Interviewer: The target is a 4'-phosphopantetheinyl transferase superfamily protein from Micrococcales, possibly just one domain.

Target sequence: MTGQEENVLGMGTWMTLLGYTEFYADGILSALFEKASREVDVGIQYLLKKEANKAYNTWLARKEALAGVFGVRITELSSWARLDAAIWVRNGIAHGSGGLTRMQKAQEAGKAILVGVPLNEGRLVLSAMSVATCADVCCEFVEELDLATRKELSQS

Starting minibinder, 65 residues: MDRREREEREELREFVLFDLLARLDFLERIEELMKNRGGGSPDFFDEFEDMEDDTWRQVERVREA

The two are predicted to dock like this:
Amino acid sequence: MTGQEENVLGMGTWMTLLGYTEFYADGILSALFEKASREVDVGIQYLLKKEANKAYNTWLARKEALAGVFGVRITELSSWARLDAAIWVRNGIAHGSGGLTRMQKAQEAGKAILVGVPLNEGRLVLSAMSVATCADVCCEFVEELDLATRKELSQS
Amino acid sequence: MDRREREEREELREFVLFDLLARLDFLERIEELMKNRGGGSPDFFDEFEDMEDDTWRQVERVREA
């Protein structure tokens, strides 16, 4: 019972921490698009709004908007590999209730290992250590994203 | 309730507190980033303060239980 309760609470916190990270990333993107829109003509403002509406759907869309519109390549941040692995773990939580999906089982389980989440018979096992690791990964990413976007957001 | 059951309930309570404190630590780091950010942040970042306050209230409730 205690081990199962720990795993369930850990899954919830894993999802919550990534949610905070996504909310932060979306806020940064929103600020970037708003600043860019103030610097261009109405026609280009329309195009920027269309691109902004696409940017908040997935991590792929966030990556493409940051790199393609603002020159911020988050995949080159030192924290990205671990954050990407944390997102992979989140997918197992959200879609498999801690069991790996068929597509995830076909993929290498190295991502779970990268963020310190053991597998037991194809199921993710989360603990207090897992929660601490996820928090560190998310904090490192938001700090690096803040630094990487500070110059762009200070242009005026 | 026997000794084993008391120990298991206390272990769960301690994990719940650890879990909430991990969330609070992350939110406090975000708040520090927002304080250090130049050029005025949008109202969007005020929501992190609300999330932090809510999380702190949950910690207080668990400690009082």

What is the site like?

Designer: It is mostly helical, running from Met1 and Leu9 past Tyr20, Phe23 and Tyr24 to Asp146, and both binder helices lie against it. All structures and outcomes here come from prediction, with nothing measured. Swaps are in the binder, and the residues they contact are the target's.

Interviewer: The first round changes arginine 23 to leucine and methionine 51 to glutamate. Arg23 hydrogen-bonds to Thr13 and touches Thr16 and Tyr20; Met51 rests on Tyr20 and Phe23. Is this a worse binder?

Designer: Yes, it is predicted to bind far worse, with no reliable placement. Putting a charge against aromatic rings may be costly, though either swap could be responsible.

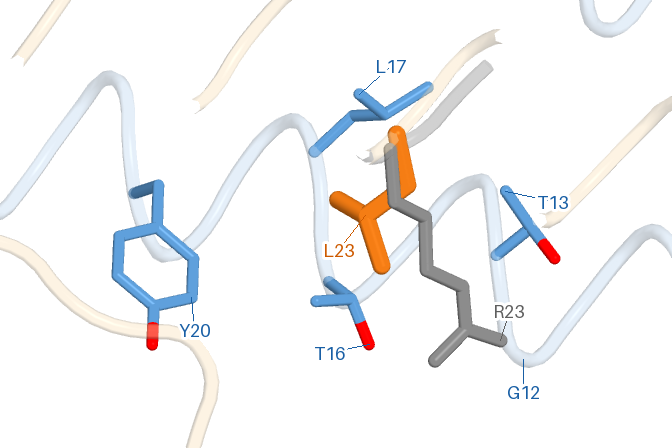
Arginine 23 to leucine near Thr13, Thr16 and Tyr20, with the old side chain gray, the new orange and the target's residues blue. These views use one predicted model apiece and draw its polar contacts as dashes; the text counts only contacts that most of the models share.

Interviewer: Next come glutamate 8 to aspartate and phenylalanine 45 to tyrosine. Glu8 has no lasting contact; Phe45 touches Tyr24. Do they strengthen the hold?

Designer: No, predicted binding stays roughly where it was. Asp8 hydrogen-bonds to Met1's backbone while Tyr45 loses contact, perhaps an even trade.

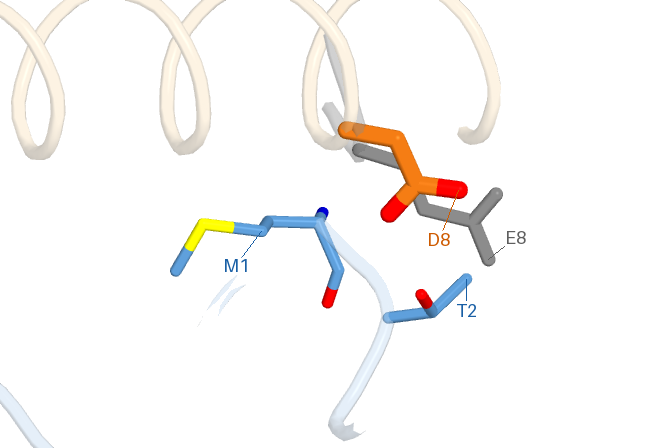
Glutamate 8 to aspartate near Met1 and Thr2.

Interviewer: Take alanine 22 to lysine and phenylalanine 26 to aspartate. Ala22 grazes Val131; Phe26 sits among Leu17, Tyr20, Cys138, Cys139 and Val142. Before I order them, do they hurt?

Designer: Yes, predicted binding suffers badly, and the pose becomes uncertain. Both bring charge to nonpolar surface, and burying aspartate is probably especially costly.

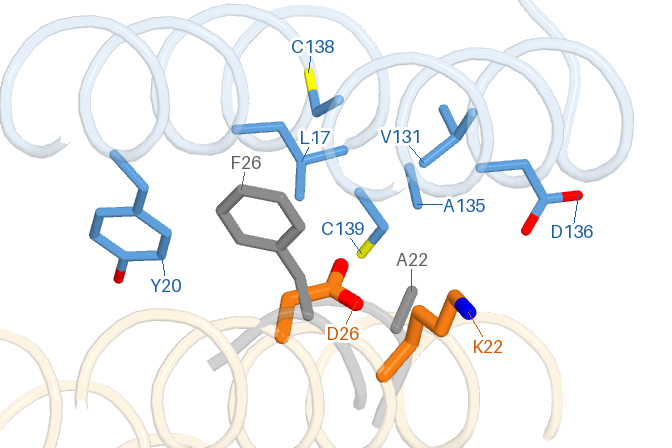
Phenylalanine 26 to aspartate and alanine 22 to lysine near Leu17, Tyr20, Val131 and Cys138.

Interviewer: Estimate the effect of alanine 22 to glycine with isoleucine 30 to phenylalanine. Ala22 skims Val131, and Ile30 meets Tyr24.

Designer: They likely impair binding severely, and no dependable pose emerges. Glycine may loosen the helix, or the ring may crowd the interface.

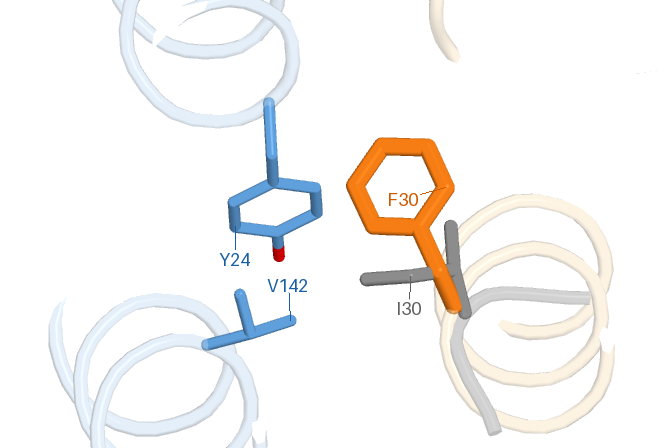
Isoleucine 30 to phenylalanine near Tyr24 and Val142.

Interviewer: Is phenylalanine 15 to tyrosine with phenylalanine 18 to tyrosine an upgrade? Phe15 covers Glu6, Leu9, Ser127 and Ala128; Phe18 covers Ala128 and Val131.

Designer: No, the prediction is a sideways move. Tyr15 trades Ser127 for Met1, and Tyr18 loses steady contact, suggesting this end tolerates some change.

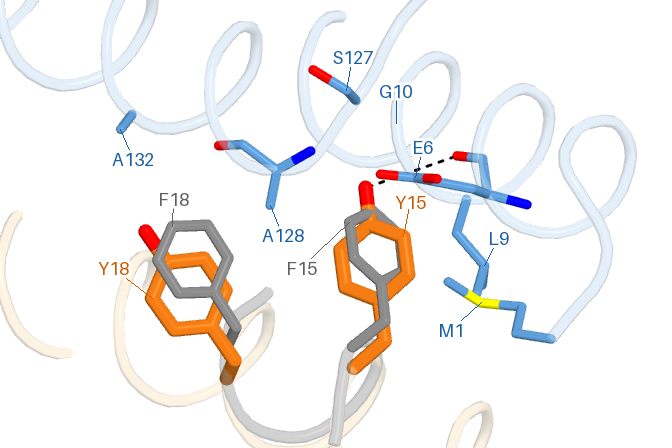
Phenylalanines 15 and 18 to tyrosine near Met1, Leu9 and Ala128.

Interviewer: Now isoleucine 30 to tyrosine and threonine 55 to leucine. Ile30 leans on Tyr24, while Thr55 just reaches Tyr20. Is binding worse?

Designer: Yes, predicted binding is worse, without a trustworthy pose. Both rings tried at position 30 accompany losses, hinting at limited room, though neither comes alone.

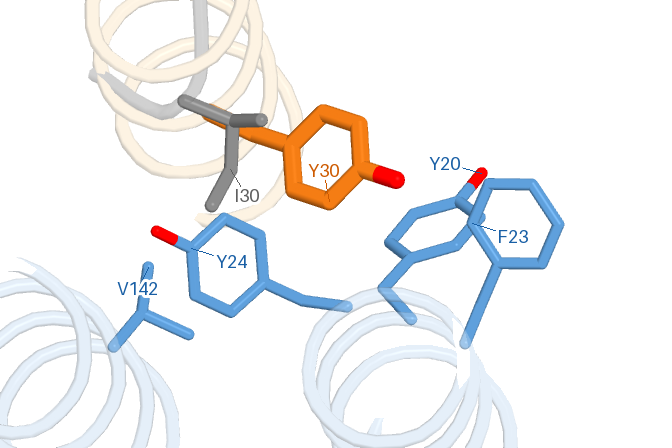
Isoleucine 30 to tyrosine near Tyr20, Tyr24 and Val142.

Interviewer: Does phenylalanine 15 to tyrosine with leucine 33 to asparagine strengthen the hold? Phe15 lies by Leu9 and Ala128, and Leu33 against Val142, Glu143 and Asp146.

Designer: No, modelled binding weakens and the placement is unclear. Tyr15 is tolerated in the earlier pair, so I suspect the loss of leucine's nonpolar packing.

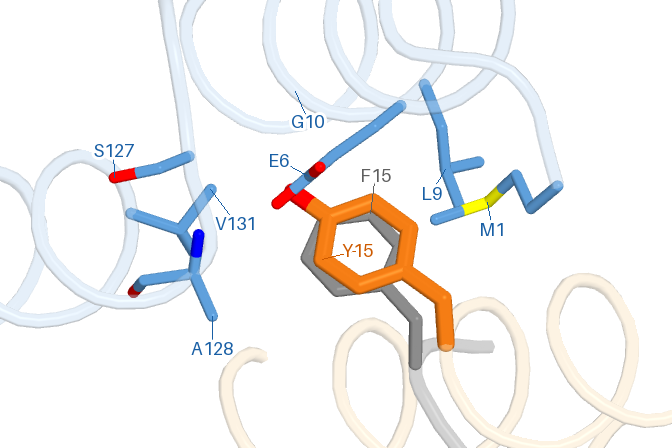
Phenylalanine 15 to tyrosine near Glu6, Leu9 and Ala128.

Interviewer: Leu12 only brushes Glu5 and Leu9. Would ordering leucine 12 to lysine hurt binding?

Designer: No, it is predicted to help, and this becomes the current lead. Lys12 lies against Met1, and farther away the binder picks up Ile28 and Ala31. A longer reach may suit this edge, but the contacts don't settle why.

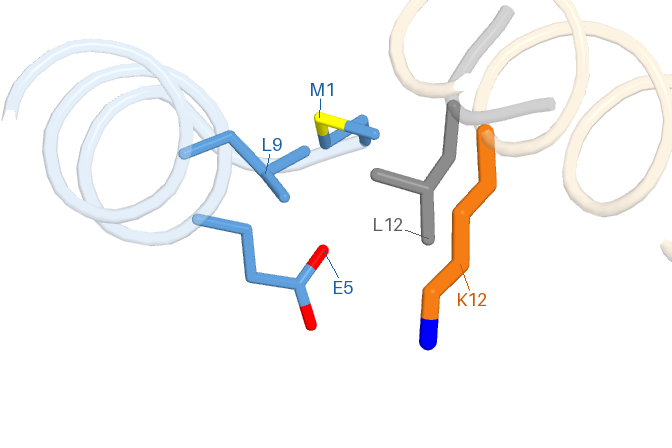
Leucine 12 to lysine near Met1, Glu5 and Leu9.

Interviewer: What is your estimate for aspartate 19 to methionine with leucine 33 to aspartate? Asp19 touches Leu9 and hydrogen-bonds to Thr13; Leu33 meets Val142, Glu143 and Asp146.

Designer: Binding likely falls sharply, with no credible pose. Methionine cannot readily replace that hydrogen bond, and Asp33 would face two acidic residues.

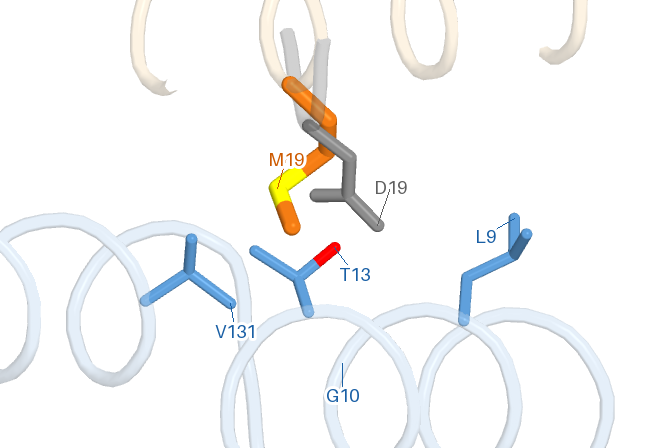
Aspartate 19 to methionine, laid onto the earlier design's pose, near Leu9 and Thr13.

Interviewer: Consider leucine 33 to glutamine and phenylalanine 44 to tyrosine. Leu33 still sits by Val142, and Phe44 spans Phe23, Tyr24, Gly27 and Ile28. An upgrade?

Designer: No, a predicted downgrade. Gln33 hydrogen-bonds to Asp146 and Tyr44 to Gly27's backbone, but Tyr44 leaves Phe23 and Ile28. The new bonds apparently don't repay the lost nonpolar packing.

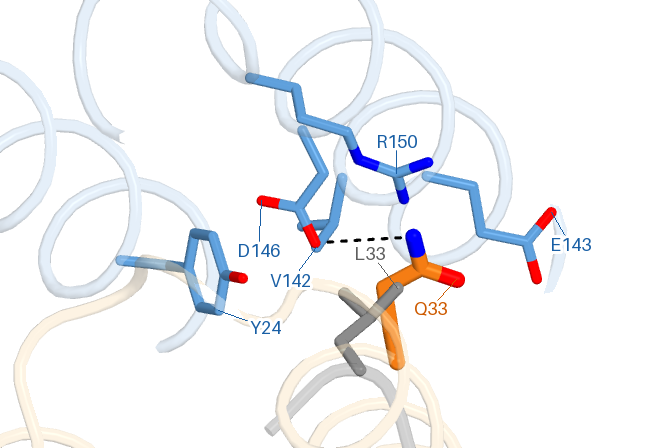
Leucine 33 to glutamine near Val142, Glu143 and Asp146.

Interviewer: Then aspartate 25 to arginine and aspartate 53 to glutamate. Asp25 sits close to the target's Asp136; Asp53 has no stable contact. Is this worse than the current lead?

Designer: No, it is predicted to bind better, and both swaps stay. Arg25 forms a salt bridge with Asp136, while Glu53 remains out of contact. Relieving the repulsion between acids is the likeliest reason.

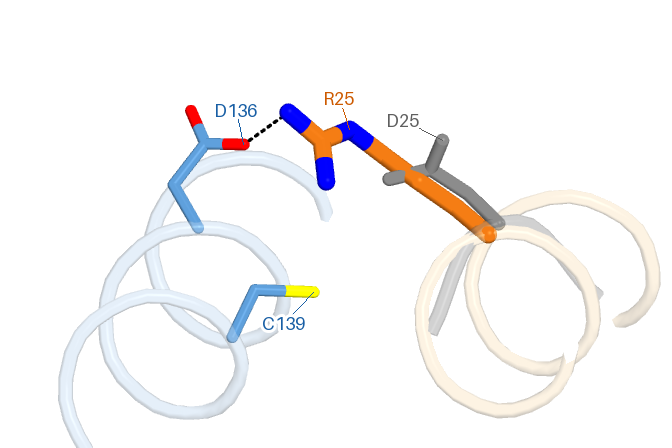
Aspartate 25 to arginine near Asp136 and Cys139.

Interviewer: Do arginine 23 to glutamine and phenylalanine 26 to leucine tighten the hold? Arg23 hydrogen-bonds to Thr13 and touches Thr16; Phe26 fills the patch around Leu17 and Cys138.

Designer: Yes, predicted binding strengthens, giving a new lead. Gln23 nestles against Thr13, Thr16, Leu17 and Tyr20 without that hydrogen bond. Leu26 keeps its predecessor's partners except Val142. Smaller side chains may seat the helix better, though the credit is shared.

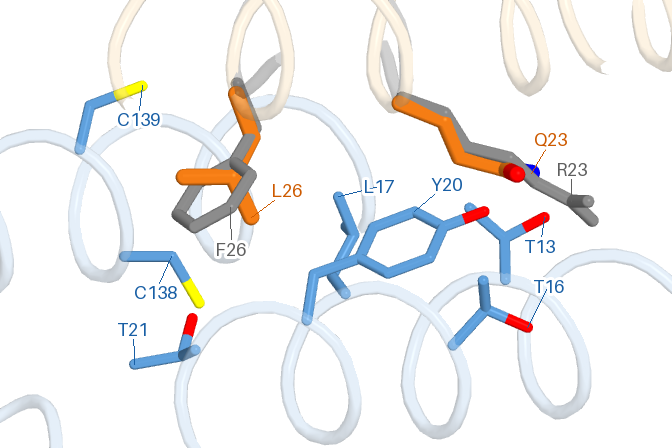
Phenylalanine 26 to leucine and arginine 23 to glutamine near Thr13, Leu17, Tyr20 and Cys138.

Interviewer: Is there harm in ordering glutamate 8 to aspartate with glutamine 23 to histidine? Glu8 now shares a backbone hydrogen bond with Met1, and Gln23 has the contacts you just described.

Designer: No, the predicted effect is essentially neutral. Asp8 hardly reaches Met1. His23 gives up Thr13 and Leu17 but hydrogen-bonds to Tyr20, which may compensate.

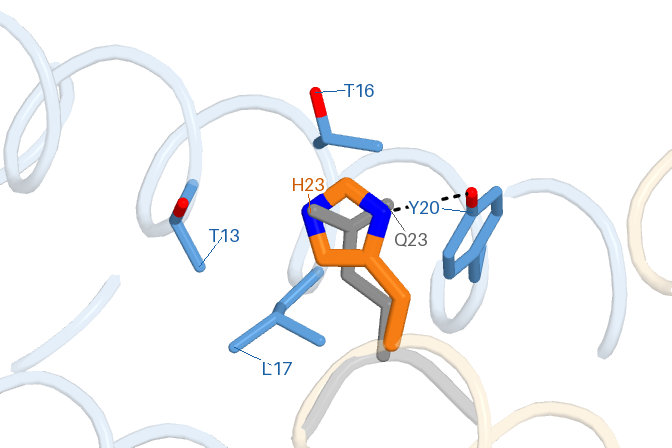
Glutamine 23 to histidine near Thr16 and Tyr20.

Interviewer: Estimate lysine 12 to phenylalanine with arginine 25 to histidine. Lys12 touches Met1 and Leu9; Arg25 pairs with Asp136.

Designer: They likely maintain binding. Phe12 adds Glu5, and His25 trades the salt bridge for contact with Cys139. So position 12 seems not to need charge, and at 25 avoiding an acid may matter most.

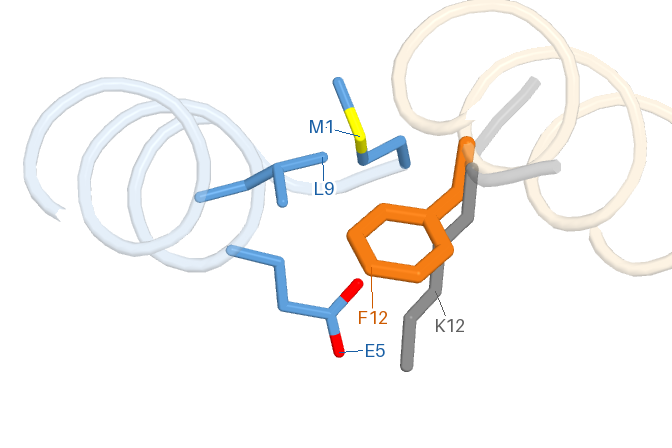
Lysine 12 to phenylalanine near Met1, Glu5 and Leu9.

Interviewer: Are glycine 40 to isoleucine and phenylalanine 48 to leucine an upgrade? Gly40, in the loop, holds no contact; Phe48 lies on Phe23 and Tyr24.

Designer: Yes, a predicted upgrade, and both carry forward. Ile40 skims Gly27 and Ala31, and Leu48 keeps only Phe23. Meanwhile the binder's Ile30 gains Tyr20, and its Met34 gains Gly27 and Ile28, so the benefit may come from neighbors settling in.

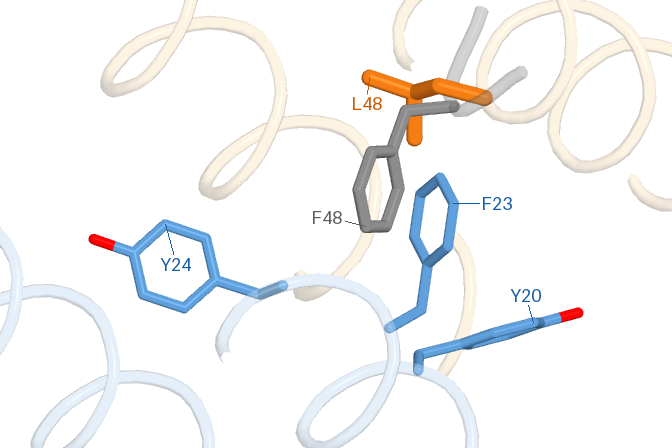
Phenylalanine 48 to leucine near Tyr20, Phe23 and Tyr24.

Interviewer: Ala22 lightly touches Leu17, Val131 and Ala135. Does alanine 22 to leucine make a worse binder?

Designer: No, predicted binding is about the same. Leu22 presses on Val131, Ala132 and Ala135, but the binder's Phe18 and Asp19 lose Val131, possibly cancelling the gain.

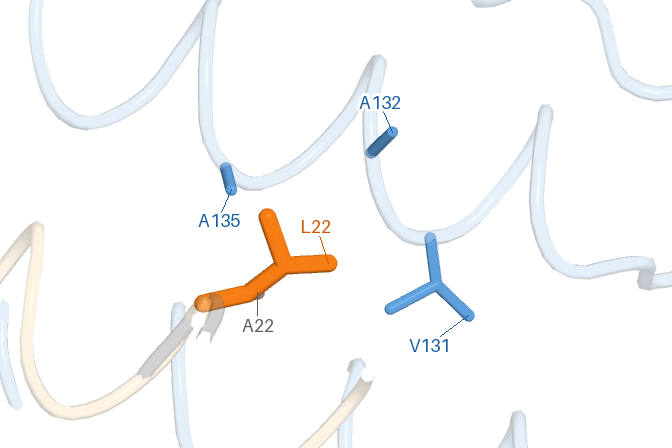
Alanine 22 to leucine near Val131, Ala132 and Ala135.

Interviewer: Do lysine 12 to arginine and methionine 34 to phenylalanine strengthen things? Lys12 rests on Met1 and Leu9, Met34 on Tyr24, Gly27 and Ile28.

Designer: No, modelled binding hardly moves. Arg12 leaves Leu9 and forms a salt bridge with Glu5, while Phe34 exchanges Ile28 for Phe23. These look like equivalent ways to cover the surface.

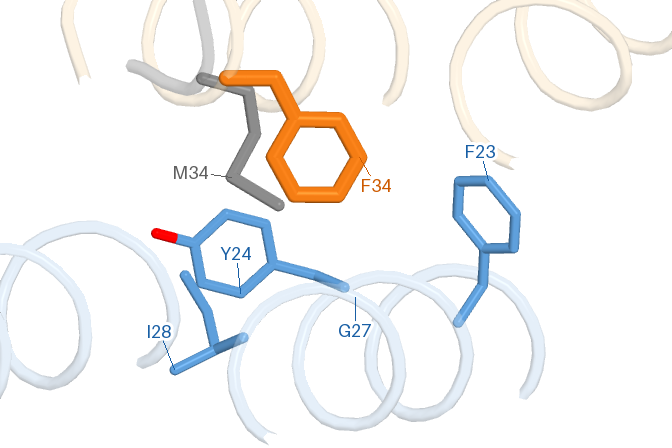
Methionine 34 to phenylalanine near Phe23, Tyr24 and Ile28.

Interviewer: Suppose I order lysine 12 to phenylalanine with aspartate 19 to arginine. Lys12 contacts Met1 and Leu9; Asp19 touches Val131 and hydrogen-bonds to Thr13. Does binding suffer?

Designer: No, the prediction is neutral. Phe12 again adds Glu5. Arg19 trades Val131 for Leu9 and keeps the Thr13 bond, which may matter more than the sign of the charge.

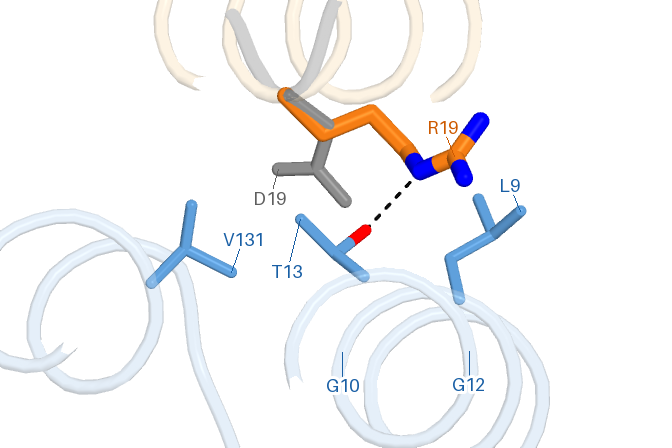
Aspartate 19 to arginine near Leu9, Thr13 and Val131.

Interviewer: Estimate arginine 37 to aspartate. This loop arginine forms a salt bridge with Asp146, hydrogen-bonds to Thr149 and touches Ile28 and Arg150.

Designer: It likely maintains binding. Asp37 hydrogen-bonds to Tyr24 and touches Ile28 and Leu153, yet sits near the like-charged Asp146. The contacts don't fully explain the tolerance.

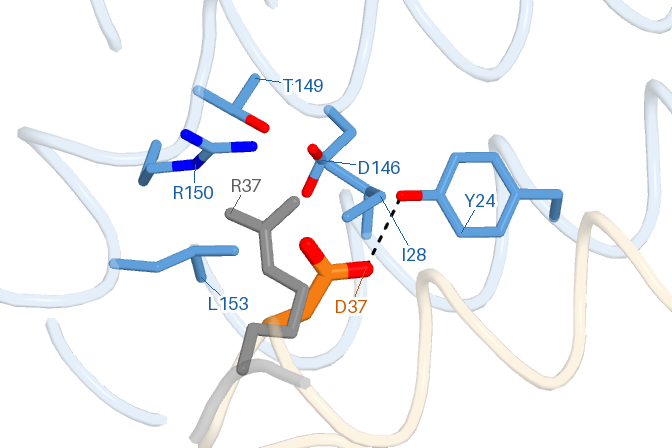
Arginine 37 to aspartate near Tyr24, Ile28 and Asp146.

Interviewer: Which design comes out best?

Designer: The current lead, carrying Lys12, Gln23, Arg25, Leu26, Ile40, Leu48 and Glu53. It is predicted to bind far better than the start, with a confidently modelled interface.

Final sequence: MDRREREEREEKREFVLFDLLAQLRLLERIEELMKNRGGISPDFFDELEDMEEDTWRQVERVREA

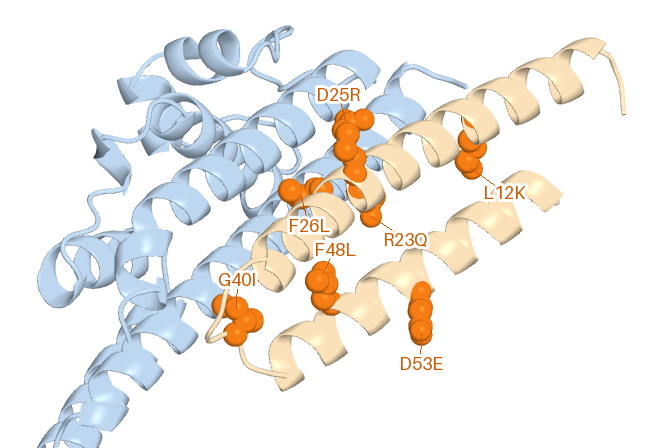
The final complex, with the target pale blue, the binder pale orange and side chains that differ from the start as orange spheres.

Interviewer: What does this target want from a binder?

Designer: The predictions favor a nonpolar core of modest side chains: binder Leu26 against Leu17, Tyr20 and Cys138, Ile30 against Tyr24 and Val142, and Leu33 against Val142. Binder Phe44, Leu48 and Met51 cover Phe23, while Phe15 and Phe18 cover the area around Ala128.

They also favor a hydrogen-bonding residue at binder position 19 for Thr13, glutamine or histidine at 23, and arginine or histidine at 25, near Asp136. Position 12 accepts lysine, arginine or phenylalanine, and 34 and 37 have some latitude.

They argue against acids at 25, 26 or 51, rings at 30, lysine or glycine at 22, and polar residues at 33, though all those warnings rest on paired swaps.